# Minibinder mutations against Spiroplasma beta-phosphoglucomutase

The target was beta-phosphoglucomutase from Spiroplasma, and the sequence used may be one domain of it.

Target sequence: MKLPKLAIFDCDGVITKTAHLHYFAWKQIALEKLGIDLDETYLDIFRGLSRIDSLKKILAAFPEIKLTKKEEQEFINLKNDYYKELIKDKNNIELLTNTVEFIKQLKKQKVLIALASTSRNSKTLLELFEIDNLFDYIVDPDDIATHKPNPEIFLNAAQHFNINPSDCWGIEDANVGVEAIKRANMFCIGIGSKSEVGNADIVFDNCDQLNLDEILNQ

Starting binder sequence: MVKSKGEEEAEKKAFAKIDSKDWPEEKKKAARANYKRIVEELEPDEASFYELILAAVLHPSSDPREFKDNLNIIKTLLKVARKKKKQ

Here is the predicted structure of the unmutated complex.
């Protein structure tokens, strides 16, 4: 197949391994403020979700917990405060270096690179690792009215460059993200297990397997 | 070095959870040792942090960096929680 005009990357699980940071922040504040325990299945449950949708998942699982809309926003803000402290220290974060090399290969081929992450903190992560200059566009999640699996965030990136979705690649590690890319009518590269990314057009078991020549030989 | 009654009770619950995993005995031994070492290092003063430490040692991973990341995460969360108590 041909190179795309634009490749659009999620951040979490694709560029940085940050799912654990989100999970531990949610687990801590749920224990501290609500007295409920979020077990390890929530690592998978939160994958690819916005903060709002993550809180909805928590509240759906614990219907005895009642929060006003104001209290929900305060809870989300508190989680974000803990998360911001976690991302100040590189030692808390793994950079997925093979994905960074893959991006560099695409840039050498004049492919535009965008980030489509639901996290308001993704730009801070890119700056922490000094890789923000690899991205020609970073979608602002505040400009996105609907969340994954809605395709809006991926279509926003394509529309920014006036590029047809059929000329774009989307790279994701979460079910909701794969669905968003496919609904956007883009070529979907999935990273992870079949249970998470099996609906992608091509699947790699992990980021270390991500390979440009293998994709082009499809 | 003397464990509190609450710490002993938290350890018993944590070890029961580790022992319930479908893991080789060597992995269970490592998880129990890591739990004890981290509790001794961090000296948690709230029940919630024993649960966070347990979560860190239960996280299935073939990547040794994941355990180090989880430990650093818990250290950071503990610092933040202690700051908020001082306020």
């Amino acid at each position: 197949m041909k190179l795309p005009k634009l490749a659009i990357f999620d951040c979490d699980g694709v560029i940085t391994k940050t799912a654990h940071l989100h999970y531990f922040a949610w687990k801590q504040i749920a224990l501290e403020k609500l007295g409920i325990d979020l077990d390890e299945t929530y690592l998978d449950i939160f994958r690819g979700l916005s903060r709002i949708d993550s809180l909805k998942k928590i509240l759906a699982a614990f219907p005895e917990i009642k929060l006003t809309k104001k209290e929900e926003q305060e809870f989300i803000n508190l989680k974000n405060d803990y998360y911001k402290e976690l991302i100040k220290d590189k030692n808390n974060i793994e950079l997925l270096t093979n994905t960074v090399e893959f991006i560099k290969q695409l840039k050498k081929q004049k492919v535009l690179i965008a980030l489509a992450s639901t996290s308001r903190n993704s730009k801070t992560l890119l700056e922490l690792f000094e890789i923000d200059n690899l991205f020609d566009y970073i979608v602002d999640p505040d400009d996105i009215a609907t969340h994954k699996p809605n395709p809006e965030i991926f279509l926003n990136a394509a529309q920014h460059f006036n590029i047809n979705p059929s000329d774009c690649w989307g790279i994701e590690d979460a079910n909701v993200g794969v669905e968003a890319i496919k609904r956007a009518n883009m070529f979907c590269i999935g990273i992870g297990s079949k249970s998470e990314v099996g609906n992608a057009d091509i699947v790699f078991d992990n980021c270390d397997q991500l390979n440009l020549d293998e994709i082009l030989n499809q | 070095m003397v464990k509190s009654k609450g710490e002993e009770e938290a350890e018993k619950k944590a070890f029961a959870k580790i022992d319930s995993k479908d893991w080789p005995e060597e992995k269970k031994k490592a998880a129990r040792a890591n739990y004890k070492r981290i509790v001794e290092e961090l000296e948690p003063d709230e029940a919630s942090f024993y649960e966070l430490i347990l979560a860190a040692v239960l996280h299935p991973s073939s990547d040794p960096r994941e355990f180090k990341d989880n430990l650093n995460i818990i250290k950071t969360l503990l610092k933040v929680a202690r700051k908020k108590k001082k306020q």

None of these binders was made or assayed, so every structure and every effect on binding is a prediction.

## The loops and helix near target His20 and Glu94

The first trial, D63W, was predicted to be neutral. Binder Asp63 sat in a loop, close to the like charge of target Glu94. Tryptophan removed that charge but found no stable partner. Meanwhile, binder Glu66 lost its salt bridge to target Lys17, and binder Asn70 and Ile73 lost contact with target Phe24 and His20, respectively. These losses may have offset any electrostatic relief, and the starting binder remained the best design so far.

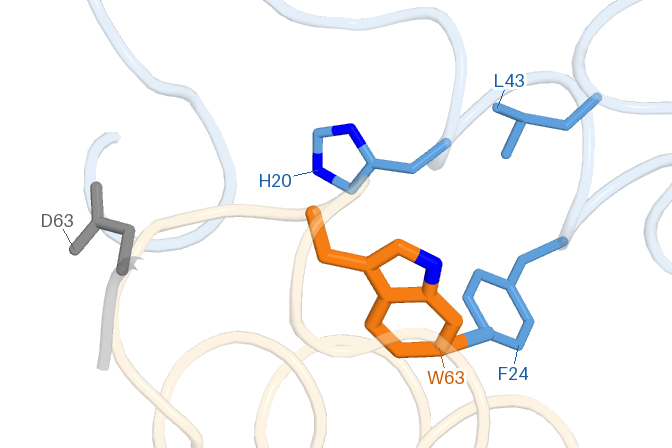
D63W with the old binder laid onto the new pose, showing the old side chain in gray, the new one in orange, and target His20, Phe24 and Leu43 in blue. Dashes in these pictures mark polar contacts in a single prediction; only those that persist from model to model count as bonds in the text.

The next trial combined H59Y and I73Y, a pair predicted to be deleterious. Binder His59, in a loop, had rested against target Leu43, while Ile73, in helix 4, had nestled among target His20, Leu21, Phe24 and Leu86. The double mutant could not be placed reliably on the target. Either larger ring might have crowded the interface, but the trial could not separate them, and neither was kept.

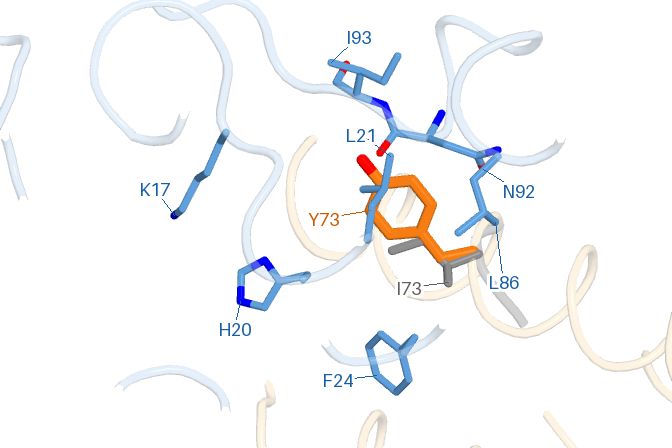
I73Y with the variant laid onto the earlier design's pose, among target residues including His20, Leu21, Phe24 and Leu86.

D63Q was also tried and was predicted to be neutral, so it was set aside. Like tryptophan, glutamine removed the charge near target Glu94 without forming a lasting contact. Binder Phe49 came away from target Gln28, and binder Ile73 from target His20. Two very different replacements thus suggested that position 63 contributed little.

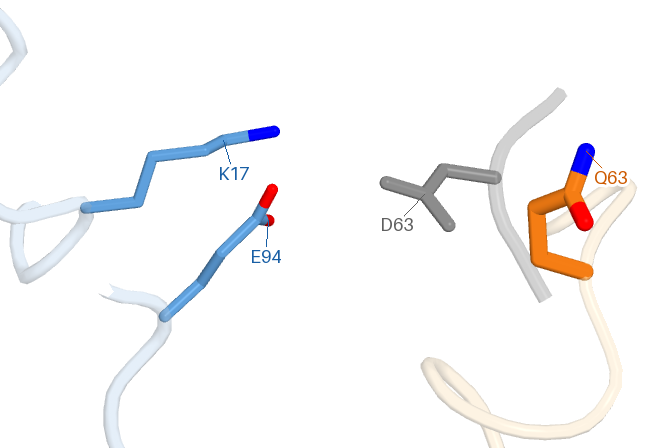
D63Q near target Lys17 and Glu94.

## The surface around target Phe24

The mutation I73V was predicted to be strongly beneficial. Valine, a branched hydrophobic residue one carbon smaller than isoleucine, kept the contacts with target His20, Leu21, Phe24 and Leu86 and added Asn92. In helix 3, binder Glu51 now lay against target Leu31 and binder Ala55 against target Tyr23, although binder Glu46 came near the like charge of target Glu32. The smaller side chain plausibly let both helices settle more snugly. This variant became the best design so far.

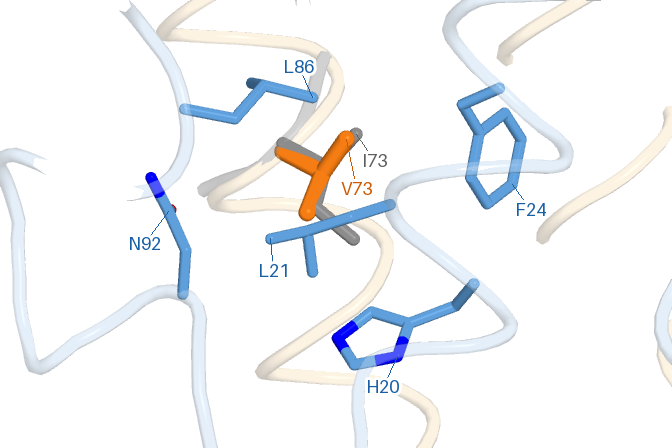
I73V among target His20, Leu21, Phe24, Leu86 and Asn92.

One turn along helix 4, L77F was predicted to be strongly deleterious. Binder Leu77 had fitted between target Phe24, Gln28, Tyr82 and Leu86, and with phenylalanine the binding arrangement became uncertain. An aromatic ring might seem suited to such neighbors, but it was probably too broad and rigid for the space. Leucine stayed.

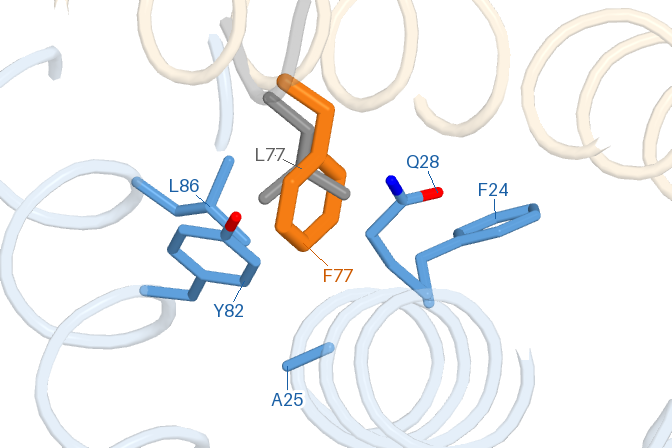
L77F beside target Phe24, Ala25, Gln28, Tyr82 and Leu86.

For E66Y, the prediction was a strongly deleterious effect, and the mutation was dropped. Binder Glu66, in helix 4, had formed a salt bridge with target Lys17, and the tyrosine variant had no dependable placement. Lost charge pairing may have contributed, but that bridge had also vanished with D63W at no overall cost, so the ring's bulk may have mattered too.

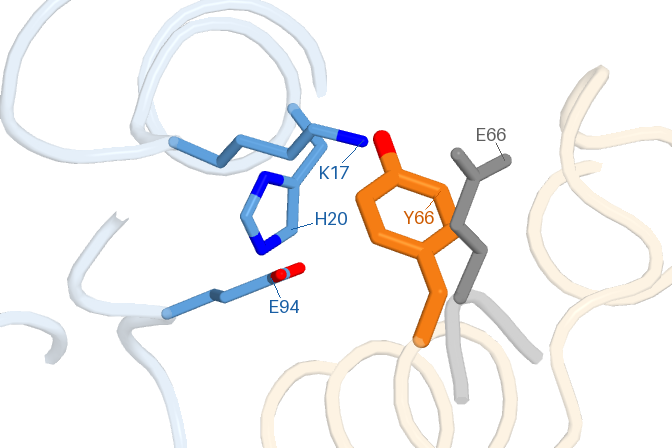
E66Y near target Lys17, His20 and Glu94.

In helix 3, L52W was predicted to be highly deleterious. Binder Leu52 had lain across target Phe24, Lys27 and Gln28, where a compact aliphatic group could cover both the ring and the nonpolar stems of the polar residues. No convincing complex emerged with tryptophan, whose double ring probably held the helices apart. It was not kept.

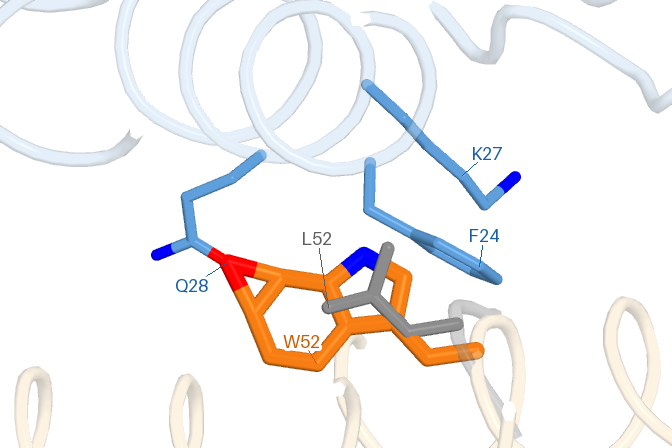
L52W against target Phe24, Lys27 and Gln28.

V73K was predicted to be strongly deleterious and was discarded. Binder Val73 had occupied the largely nonpolar hollow lined by target Leu21, Phe24 and Leu86, and the lysine variant could not be positioned with confidence. Lysine is longer and pays a price for shedding the water around its charge, and either property could have made it a poor fit.

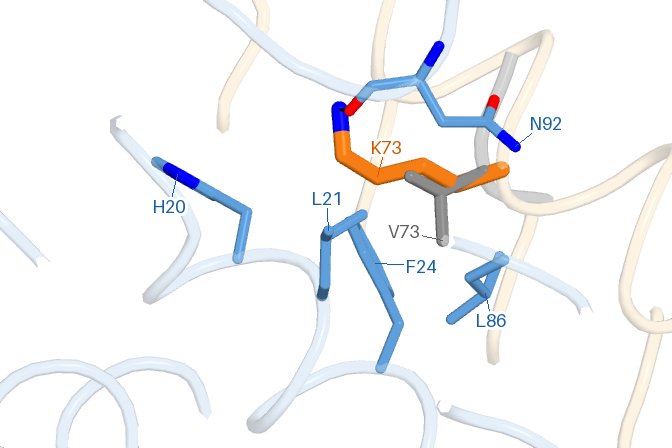
V73K among target His20, Leu21, Phe24, Leu86 and Asn92.

## The edge at target Glu40 and the hollows around Leu86

The trial of K21V gave a change predicted to be very deleterious. Binder Lys21 had reached from a loop to form a salt bridge with target Glu40. Valine has neither the length nor the charge for this, and the variant's placement was unreliable. The bridge may have been an important anchor, though an effect on the loop's shape was also possible. Lysine was retained.

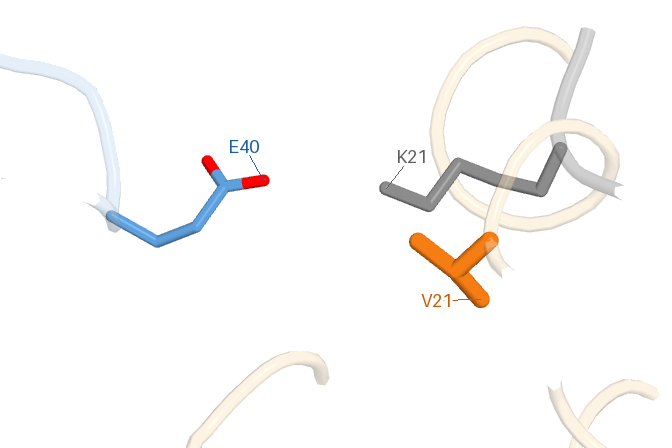
K21V beside target Glu40.

L77W was predicted to be strongly deleterious as well, and was not adopted. Binder Leu77's fit against target Phe24, Gln28, Tyr82 and Leu86 again gave way to an ill-defined complex. Together with L77F, this suggested that the site had room for leucine but not for an aromatic ring.

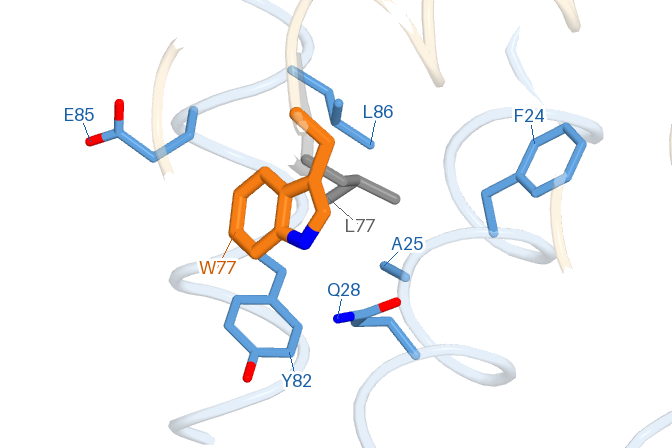
L77W among target residues including Phe24, Gln28, Tyr82 and Leu86.

The predicted effect of V73L was strongly deleterious. Binder Val73 had touched target His20, Leu21, Phe24, Leu86 and Asn92, whereas leucine yielded no trustworthy arrangement. Leucine is the same size as the original isoleucine but branches farther from the backbone, so this hollow appeared to select for shape as well as size. The I73V variant remained the best design so far.

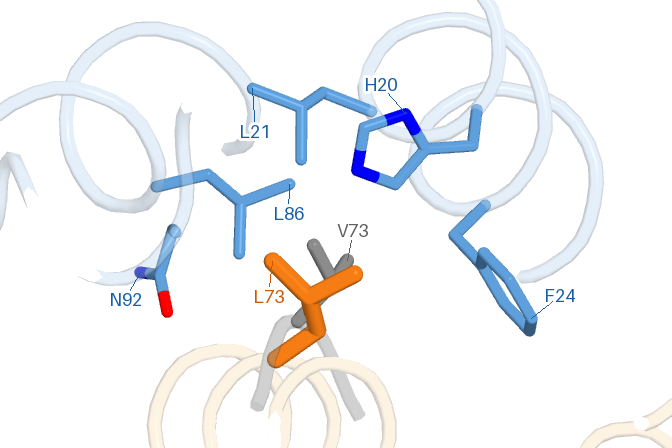
V73L among target His20, Leu21, Phe24, Leu86 and Asn92.

## The acidic rim at target Glu32, Asp37 and Glu94

E46K and D69Q, introduced together, were predicted to be beneficial. Binder Glu46, in a loop, had faced target Glu32, and lysine turned that like-charge encounter into a salt bridge. Binder Asp69, in helix 4, had touched target His20 and sat near Glu94. The uncharged glutamine instead formed a hydrogen bond to the backbone of target Ile93. Both mutations removed a likely repulsion, but their separate contributions were unknown. The pair was carried forward in the new best design so far.

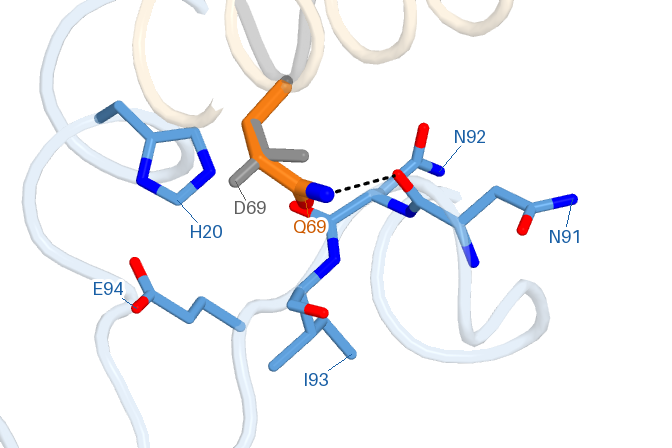
D69Q near target His20, Asn91, Asn92, Ile93 and Glu94.

E51G was predicted to be strongly deleterious. Binder Glu51 had been close to the like charge of target Asp37, but it had also leaned on target Leu31. Glycine gave up that packing and only grazed target Lys27. The lost contact, together with glycine's tendency to destabilize helices, probably outweighed any gain from removing the charge. Glutamate stayed.

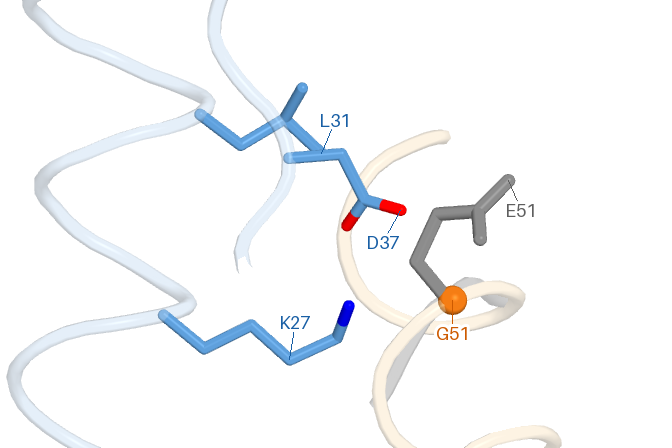
E51G near target Lys27, Leu31 and Asp37.

## Helix 4 along target Tyr82 and Asn92

A81V was predicted to be beneficial. Binder Ala81 had scarcely reached target Gln28 and Tyr82, whereas valine packed against both. Nearby, binder Lys84 gained contact with target Leu78 and a salt bridge to target Asp81. The modest increase in size apparently filled a gap and helped seat this end of the helix. With this mutation added, the variant became the best design so far.

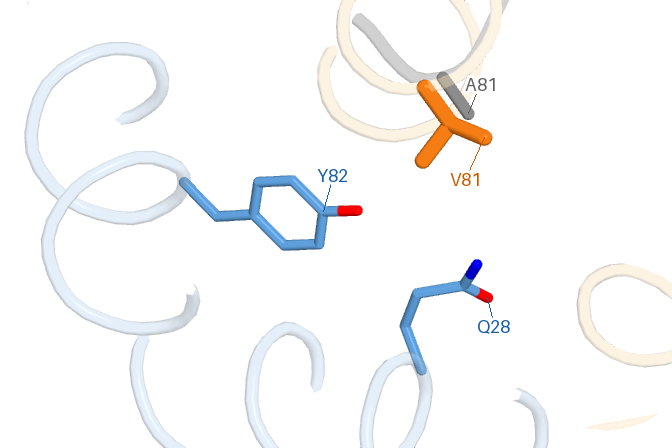
A81V against target Gln28 and Tyr82.

V73Y was predicted to be strongly deleterious and was not kept. Binder Val73 had packed against target Leu21, Phe24, Leu86 and Asn92, with a hydrogen bond from its own backbone to Asn92. Tyrosine preserved that packing, reached target His20 and hydrogen-bonded to the backbone of Asn92, while binder His59 also met His20. However, binder Ala55 lost target Tyr23, binder Leu58 lost target Glu40, and binder Asn72 lost its hydrogen bond to the backbone of target Asn91. The ring seemed to gain its local contacts by shifting the rest of the binder.

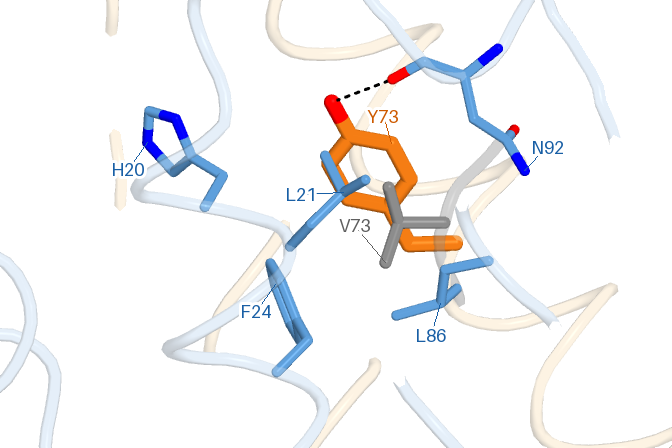
V73Y among target His20, Leu21, Phe24, Leu86 and Asn92.

## The resulting design and what the target wants

The best design overall carried E46K, D69Q, I73V and A81V. It was predicted to be a large improvement on the start, with a confidently modelled interface. In that complex, binder Gln69 lay against target Glu94, and its earlier hydrogen bond to target Ile93 was not seen.

Final binder sequence: MVKSKGEEEAEKKAFAKIDSKDWPEEKKKAARANYKRIVEELEPDKASFYELILAAVLHPSSDPREFKQNLNVIKTLLKVVRKKKKQ

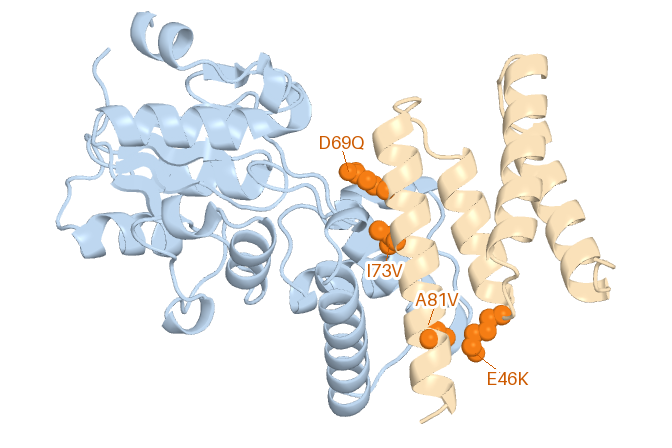
The whole final complex, with the target in pale blue, the binder in pale orange and the side chains that differ from the start as orange spheres.

The predictions favored compact aliphatic side chains over the target patch formed by Leu21, Phe24, Gln28, Tyr82 and Leu86. Binder position 73 did best with valine, tolerated isoleucine, and fared badly with leucine, lysine or tyrosine. Leucine suited binder positions 52 and 77, and valine improved on alanine at 81, where there appeared to be room to spare.

Around that patch, the predictions favored complementary charges: binder Lys21 with target Glu40, binder Glu66 with target Lys17, and binder Lys46 with target Glu32, the last tested only alongside the neutral Gln69. Removing an acid was not enough in itself, since it made no difference at binder position 63, and position 51 appeared to need a side chain that could support the helix and reach target Leu31. The changes to avoid were aromatic rings at binder positions 52, 66, 73 and 77, a buried charge at 73, glycine at 51, and loss of the lysine at 21.